Researcher: This site poses a problem of mixed chemistry: greasy and aromatic side chains lie among arginines and lysine, on a mostly helical surface. How should an antibody Fv cover both? The target is a bacterial IS200/IS605 family transposase.

Target sequence: MPHTYSNLLTHIVFSTKERRHLLTKEINSELYAYLGGLVKELNGKPVSINGVSDHVHMLIILPPTVNISDAMRFVKTNSSKWVSKRFGVPFAWQTGYGAFSVSRSQADTVAVYIERQEQQHQRFDFRNEFLLLLRKYEVEFDERFLWT

Starting Fv: VH: QVQLVQSGAEVKKPGSSVKVSCKASGGTISNAFVSWVRQAPGQGLEWMGWIIPKYRVENYAQKFQGRVIITADESSNTAYMELNSLKSEDTAVYYCAKSKNFDEADPFGVGDMYLLIWGQGTMVTVSS VL: DIVLTQTPLSLPVSLGDQASISCRSSQSLLDGDGDNLLHWYLQKPGQSPKLLIYKASNRDSGVPDRFSGSGSGTDFTLKISRVEAEDLGVYFCSQDYGTQPITFGAGTKLELK

The two are predicted to dock like this:
């Protein structure tokens, strides 16, 4: 067994294509468990997964052998196919995602935030939430390309 | 304790622009909602937009979209509202108002939006 | 936009009277945390507005206990148990529910008979 010891806790955010409100409560009642299963197939740990009709938040731990981009391609590709097949609807994720590191001391607070997505979005839309996350984590971006 | 002091009254011609400042003392504006609200003579209150200065996230009322620009300068603890293409119906007192500061221990740092502290107002008169 | 309808628009009183002001919202202002996102402001003559009541029923610091707010969902009331001269002015309700624009009621002018 390798002598690598890690806890790489990541908060991931991604949306439906064009931020369309495609994720019904029926879809979401099964989707979060399916996403958790995909994370486990990568030998990761799903800590919290939740969302609303136009986007999903995941708090996950990935093994050091799996980079975020490969993980997200696997998760988005398989969940998109699964939603389309399981519910008989056209479905696509928007290209891209946000990924933000989380310290162990912040993990419970982030998990609560993720669990309260319905309440969060009664005061703050996804566009403003995502901009806030990018600015708070000092991620460089060009607003012209953020939603295109 | 926190006070908001706005720039002085202005008289403007139609088609021009105005930029009103709102300087805070006794506390920071950075981690709060700073809103702009106007009141035409003898009329009620009309919300124009807000900014969260620390994160430079803004939201505007659709009526003012494209004409209003709300900005902030954290180093001077000052928010600004610029209104372009002025018309006579833009004659009003313009207020800045600030929410409670967000809890810094909350990793998302966003709290209540209600307007806790108000500036004294700036009269803007638009006439030919 | 969420419309707030205040009644009455003018409320003449004598000092010491009880006063009651209504604010009705075009949709529920109750959020998922159980908070009603409806607030009351007083604008005294020649002054800027000042917060009185936040989240329907909570008095701001320094607001006398003769002011009370009540209501939930769509129907809200501000009461003044014994009107004093310093209470005269225009009362506005306001909402900040959801991602919709912040809106105000038209105001209620509390004035002497």
């Amino acid at each position: 067994m390798p002598h690598t010891y890690s806890n790489l806790l990541t908060h991931i955010v991604f949306s439906t294509k064009e931020r369309r409100h495609l994720l019904t409560k029926e879809i979401n009642s099964e989707l979060y468990a399916y996403l958790g299963g995909l994370v486990k197939e990568l030998n990761g740990k799903p800590v919290s997964i939740n969302g609303v009709s136009d986007h999903v938040h995941m708090l996950i731990i990935l093994p050091p052998t799996v980079n975020i981009s490969d993980a997200m391609r696997f998760v988005k590709t398989n969940s998109s196919k699964w939603v389309s097949k399981r519910f008989g609807v056209p479905f696509a994720w928007q290209t891209g995602y946000g990924a933000f590191s989380v310290s162990r001391s912040q993990a419970d607070t982030v998990a609560v935030y993720i669990e309260r997505q319905e309440q969060q979005h009664q005061r703050f839309d996804f566009r403003n939430e995502f901009l806030l996350l990018l600015r708070k984590y000092e991620v460089e971006f060009d607003e012209r390309f953020l939603w295109t | 304790q926190v006070q908001l002091v706005q720039s002085g009254a202005e008289v403007k011609k139609p088609g021009s622009s105005v930029k009103v400042s709102c300087k805070a003392s006794g506390g920071t504006i950075s981690n709060a909602f700073v809103s702009w609200v106007r009141q035409a003579p003898g009329q009620g209150l009309e919300w124009m937009g807000w900014i969260i200065p620390k994160y430079r996230v803004e939201n505007y009322a659709q009526k003012f979209q494209g004409r209003v620009i709300i900005t902030a300068d954290e180093s001077s603890n000052t928010a600004y509202m610029e209104l372009n293409s002025l018309k006579s119906e833009d004659t009003a007192v313009y207020y800045c108002a600030k929410s409670k500061n967000f809890d810094e221990a909350d990793p998302f740092g966003v709290g209540d939006m209600y307007l806790l502290i108000w500036g004294q107002g700036t009269m803007v008169t638009v006439s030919s | 936009d969420i419309v707030l309808t205040q009644t009455p628009l003018s409320l003449p009183v004598s000092l010491g009277d009880q006063a009651s002001i209504s604010c009705r919202s075009s949709q529920s202002l109750l959020d998922g945390d159980g908070d009603n996102l409806l607030h009351w402001y007083l604008q005294k003559p020649g002054q800027s507005p000042k917060l009185l009541i936040y989240k329907a029923s909570n008095r701001d610091s320094g607001v006398p206990d003769r002011f009370s707010g009540s209501g939930s969902g769509t129907d809200f009331t501000l009461k003044i148990s014994r009107v004093e001269a310093e209470d005269l002015g225009v009362y506005f309700c306001s909402q900040d529910y959801g991602t919709q624009p912040i809106t105000f009621g038209a105001g209620t002018k509390l004035e002497l008979k």

Modeller: Every structure and binding effect here is a prediction, not an experimental finding. Numbering is sequential along each chain. Binder residues are marked heavy or light, and the rest are the target's. Each step is compared with the incumbent, the best design so far.

Researcher: Start with heavy R56Y, heavy V57A and light D31S. The arginine lies against like-charged R135, the valine touches N128, L131 and L132, and the aspartate pairs with R123. Is predicted binding stronger or weaker?

Modeller: Much weaker, with no reliable pose. Losing hydrophobic contact and a salt bridge may outweigh any relief from repulsion.

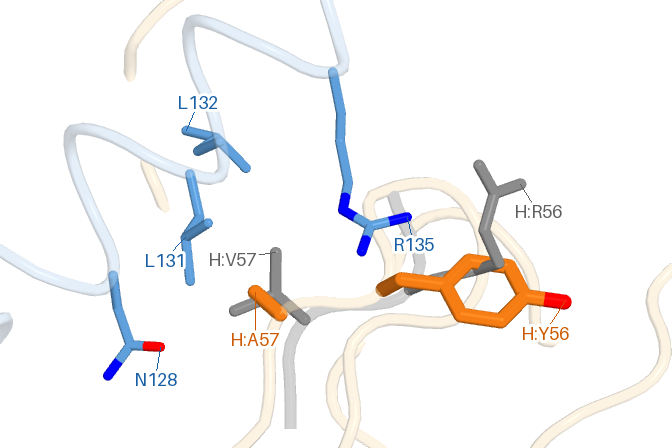
Heavy V57A and R56Y near target N128, L131, L132 and R135, with old side chains gray, new ones orange and target residues blue. In every panel, a dashed line is a polar contact in that particular model; the description keeps to bonds found in a majority of the models.

Researcher: Heavy P107F replaces a CDR-H3 proline that touches T109 and hydrogen-bonds to K136 through its backbone. Before I order it, does it hurt predicted binding?

Modeller: No, it helps, and joins the incumbent. The hydrogen bond stays, the ring meets K136 and Y137, and heavy F108 picks up T109. An aromatic face probably suits the tyrosine and the lysine's hydrocarbon stem.

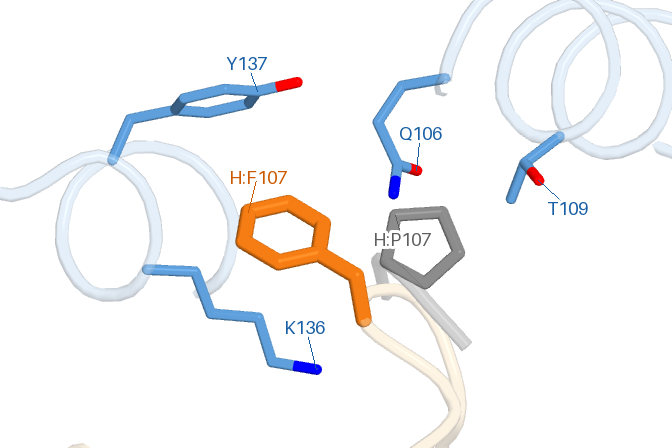
Heavy P107F with target Q106, T109, K136 and Y137.

Researcher: Now heavy F107H, G109D and D112E. Besides that ring, these change a glycine whose backbone bonds to K136 and an aspartate paired with R123. Is modelled binding better?

Modeller: No, far worse, and the complex cannot be modelled with confidence. Histidine is more polar, and replacing glycine may strain the loop, but the edits cannot be separated.

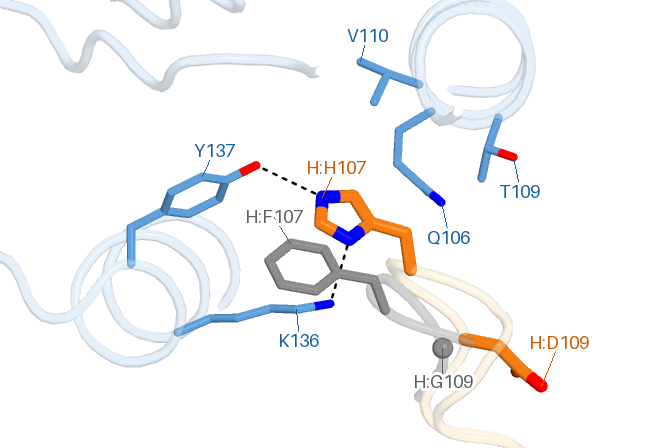
Heavy F107H and G109D with target Q106, T109, V110, K136 and Y137.

Researcher: Say we engineer heavy Y55L and light G32H. The tyrosine lies against L132, R135 and K136, with a backbone hydrogen bond to R135; the glycine's backbone bonds to Q122. Predicted gain, loss or no change?

Modeller: A large loss, with no dependable pose. Leucine may cover too little of that helix, or histidine may crowd CDR-L1.

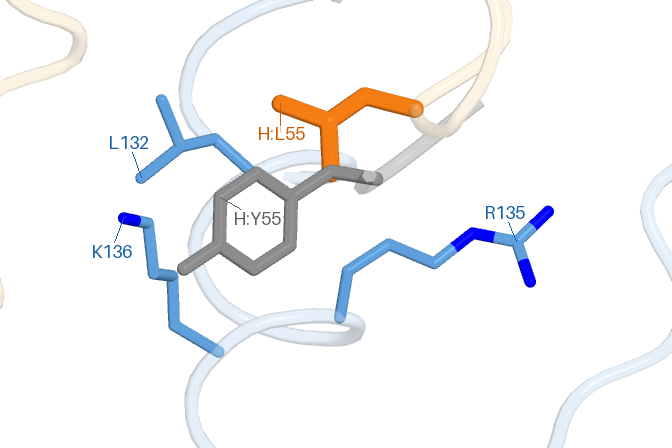
Heavy Y55L with target L132, R135 and K136.

Researcher: Heavy F107M alone swaps the ring on K136 and Y137 for a flexible chain. Stronger or weaker in the model?

Modeller: Weaker. Methionine reaches both residues, but the backbone bond to K136 passes to heavy D106, and heavy F108 loses T109. Shape seems to matter as well as greasiness.

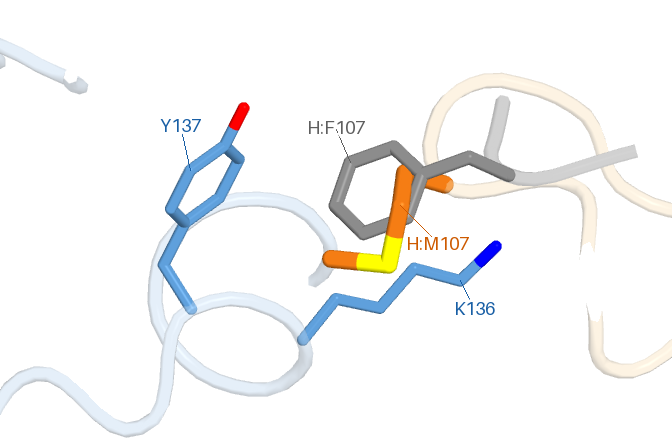
Heavy F107M with target K136 and Y137.

Researcher: Take heavy W50I, Y55I and E58L. The tryptophan touches F124, the tyrosine spans L132, R135 and K136, and the glutamate grazes R127 and N128. Does predicted binding suffer?

Modeller: Yes, severely, and no convincing pose emerges. Removing two broad aromatics from CDR-H2 may leave gaps that isoleucines cannot fill.

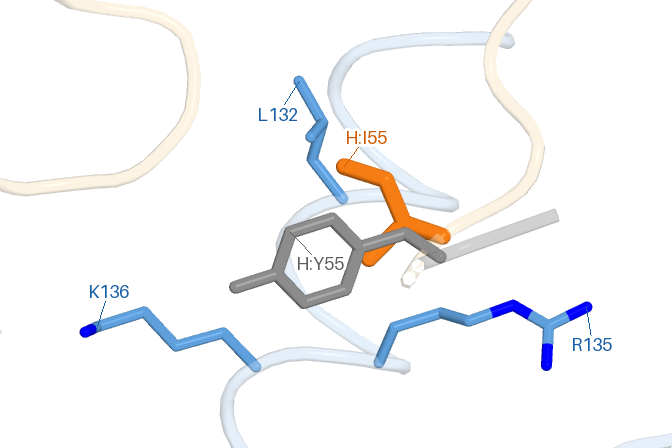
Heavy Y55I with target L132, R135 and K136.

Researcher: Next are heavy F108L and light L37K. The phenylalanine sits among T109, V110, Y113 and L133, and the leucine rests on R123. Is binding expected to improve?

Modeller: No, it worsens. Heavy L108 keeps Y113 and L133 and adds L132, but gives up T109 and V110, while heavy F107 spreads onto V110, Y113 and L133. Light K37 puts positive charge beside R123. Repulsion or the smaller side chain could be responsible.

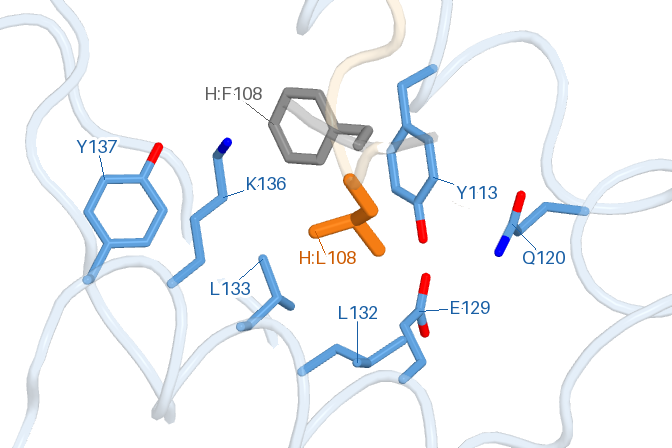
Heavy F108L with target Y113, Q120, E129, L132, L133, K136 and Y137.

Researcher: Suppose we make heavy I52L and light G98F. The isoleucine brushes F124, and the glycine bonds to Q122 backbone to backbone. Computed gain or loss?

Modeller: A large loss. Heavy L52 only skims L132, and light F98 skims Q122 and R123 without that bond. Some contacts appear elsewhere, but heavy F108 loses T109 and V110, and light T99 loses D125. Bulk replacing glycine may disturb the fit.

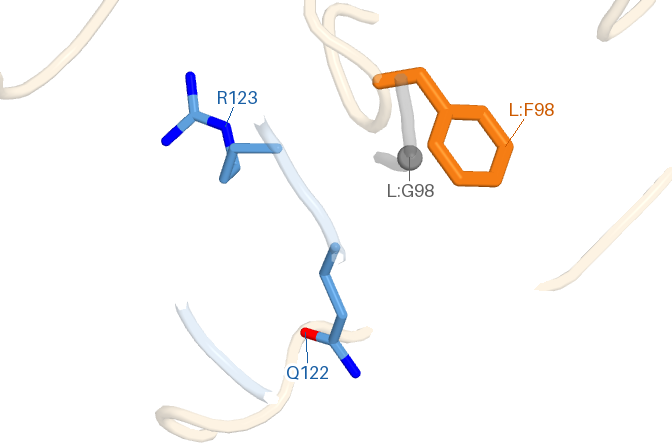
Light G98F with target Q122 and R123.

Researcher: Consider heavy V57M, heavy G109Y and light T99M. The valine covers N128, L131 and L132, the glycine bonds to K136, and the threonine touches F124 and D125. Which way does predicted binding go?

Modeller: Much weaker. Heavy M57 keeps only L132, heavy Y109 loses the bond, and heavy F33 and W50 leave F124. Light M99 touches F124 and N128 and bonds to R123's backbone, but three enlargements together seem to displace the binder.

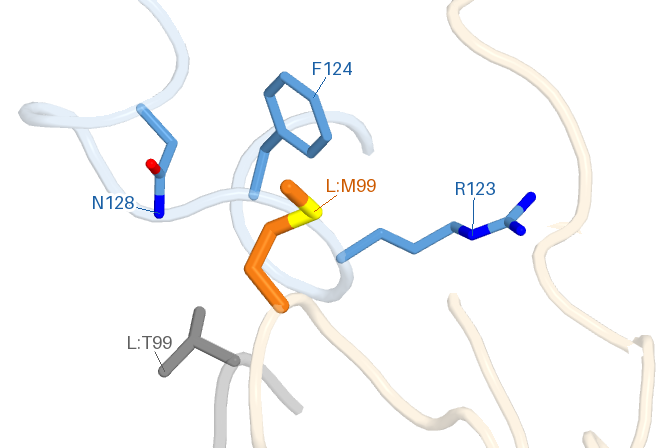
Light T99M with target R123, F124 and N128, the old binder overlaid on the new pose.

Researcher: Heavy R56Y and F107D replace the arginine near R135 and the ring on K136 and Y137. Would ordering them cost predicted binding?

Modeller: Yes, a great deal, leaving no trustworthy pose. Aspartate could in principle pair with lysine, but it sacrifices the ring's packing. The tyrosine's share is unknown.

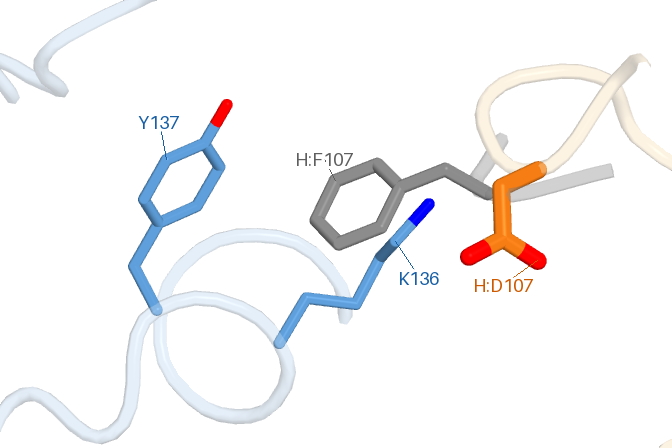
Heavy F107D with target K136 and Y137.

Researcher: What about heavy Y55V, heavy V57S and light G98S? The first two cover the helix from N128 to K136, and the glycine bonds to Q122. Better binding in the model?

Modeller: No, far worse, and the placement is uncertain. Shrinking both heavy side chains probably strips hydrophobic cover from L132, though light S98 may contribute.

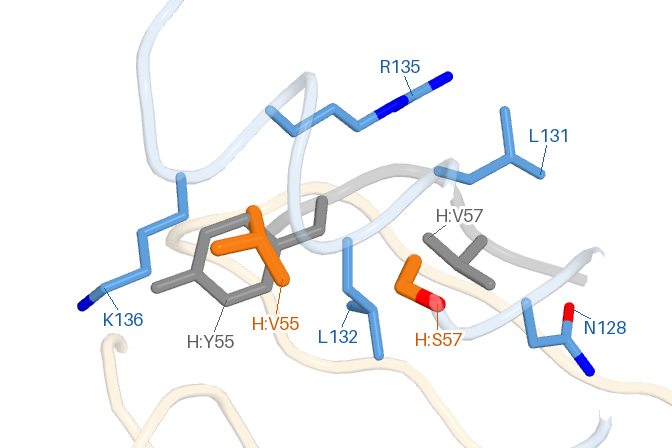
Heavy Y55V and V57S with target N128, L131, L132, R135 and K136.

Researcher: Say we introduce light G32N, L37T and T99L. The old residues contact Q122, R123, and F124 with D125, respectively. Predicted gain or loss?

Modeller: A loss. Light N32 keeps the backbone bond and adds packing on Q122, light D33 also bonds to Q122, and light L99 adds R123. Light T37, however, makes no lasting contact, which may outweigh those additions.

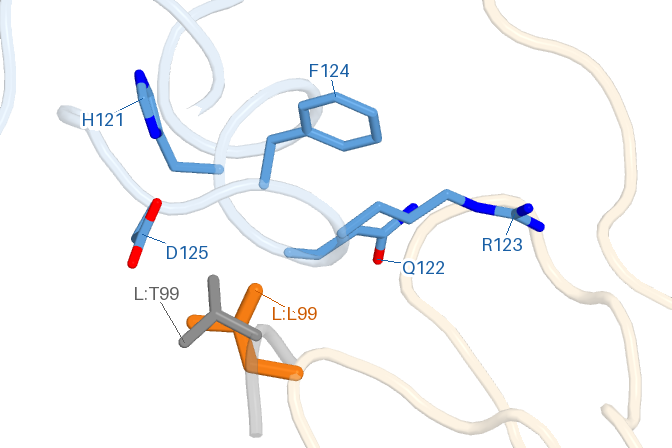
Light T99L with target H121, Q122, R123, F124 and D125.

Researcher: Now heavy M113F and light Y97F. The methionine rests on R123, and the tyrosine touches and hydrogen-bonds to Q122. Is computed binding stronger or weaker?

Modeller: Stronger, so both enter the incumbent. Heavy F113 still meets R123, while light F97 loses the bond and only grazes Q122. A ring may suit arginine's flat end, but the contacts do not clearly explain the gain.

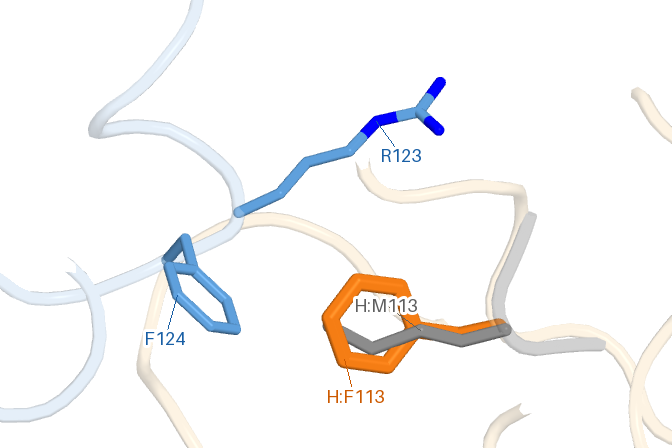
Heavy M113F with target R123 and F124.

Researcher: Try heavy I29L, light G32S and light T99Y. The isoleucine has no lasting target contact. The glycine and threonine make backbone bonds to Q122, and the threonine now touches R123, F124 and D125. Do these hurt predicted binding?

Modeller: Yes, it suffers. Both bonds persist and light S32 adds Q119, but light Y99 loses R123. Heavy L29 stays off the target, so any effect from it is presumably indirect.

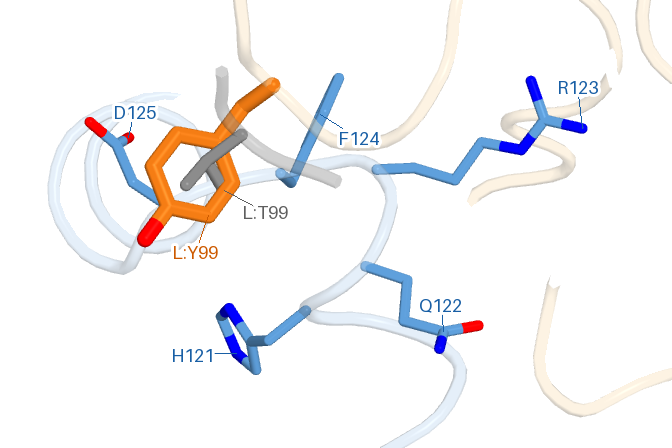
Light T99Y with target H121, Q122, R123, F124 and D125.

Researcher: Combine light G32S and T99Y, at those same contacts, with heavy F113L, replacing the ring on R123. Is predicted binding better?

Modeller: Yes, and all three are carried forward. Heavy L113 leaves the target. Light S32 touches Q119 and makes a second hydrogen bond to Q122, while light Y99 covers R123 and F124 but loses D125 and its Q122 bond. Heavy N59 bonds to N128 and heavy G109 to K136, though heavy F33 and W50 release F124. The light edits seem to depend on context: the smaller leucine may allow repacking, or retaining heavy I29 may matter.

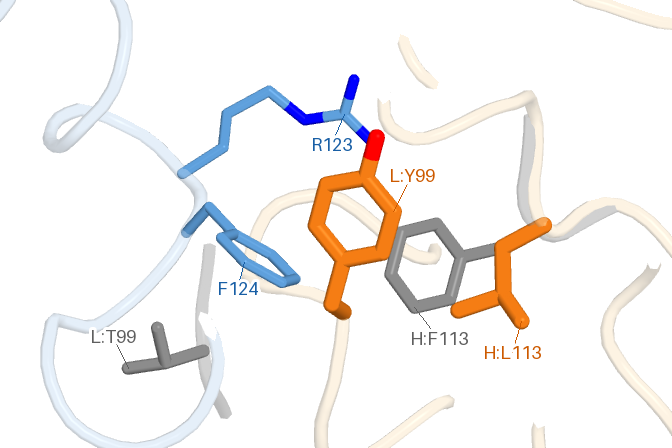
Light T99Y and heavy F113L with target R123 and F124, the old binder overlaid on the new pose.

Researcher: Which design is best overall?

Modeller: That incumbent, predicted to bind far better than the start, with a confidently modelled interface. It carries heavy P107F and M113L, and light G32S, Y97F and T99Y.

Its sequence: VH: QVQLVQSGAEVKKPGSSVKVSCKASGGTISNAFVSWVRQAPGQGLEWMGWIIPKYRVENYAQKFQGRVIITADESSNTAYMELNSLKSEDTAVYYCAKSKNFDEADFFGVGDLYLLIWGQGTMVTVSS VL: DIVLTQTPLSLPVSLGDQASISCRSSQSLLDSDGDNLLHWYLQKPGQSPKLLIYKASNRDSGVPDRFSGSGSGTDFTLKISRVEAEDLGVYFCSQDFGYQPITFGAGTKLELK

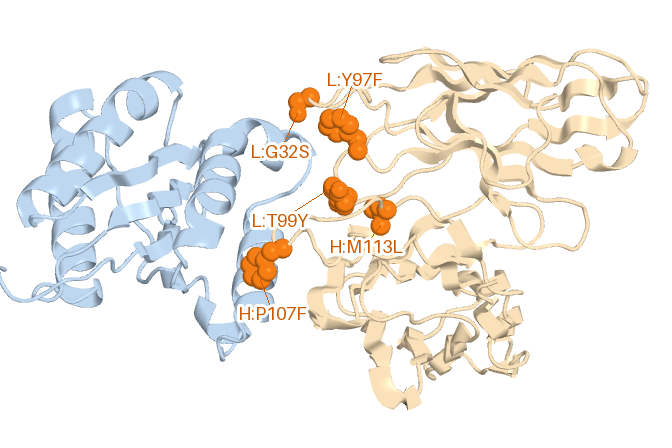
The final complex, target pale blue and binder pale orange, with side chains that differ from the start as orange spheres.

Researcher: So what does this target want?

Modeller: The predictions favor aromatic cover on its helices: heavy F107 on K136 and Y137, heavy F108 among T109, V110, Y113 and L133, and heavy Y55 across L132, R135 and K136. Compact heavy V57 covers L131 and L132, while heavy V110 and light Y99 meet F124. Only the phenylalanine at heavy 107 is supported by single edits.

The arginines call for acids, with light D31 and D96 at R123 and light D33 at R116. Light L37 and F97 add nonpolar contact with R123, and small, polar light S32 suits Q122. Judging from combined edits, the predictions favor keeping glycine at heavy 109 and light 98, and avoiding positive charge beside R123 or smaller replacements for the aromatics on the helices.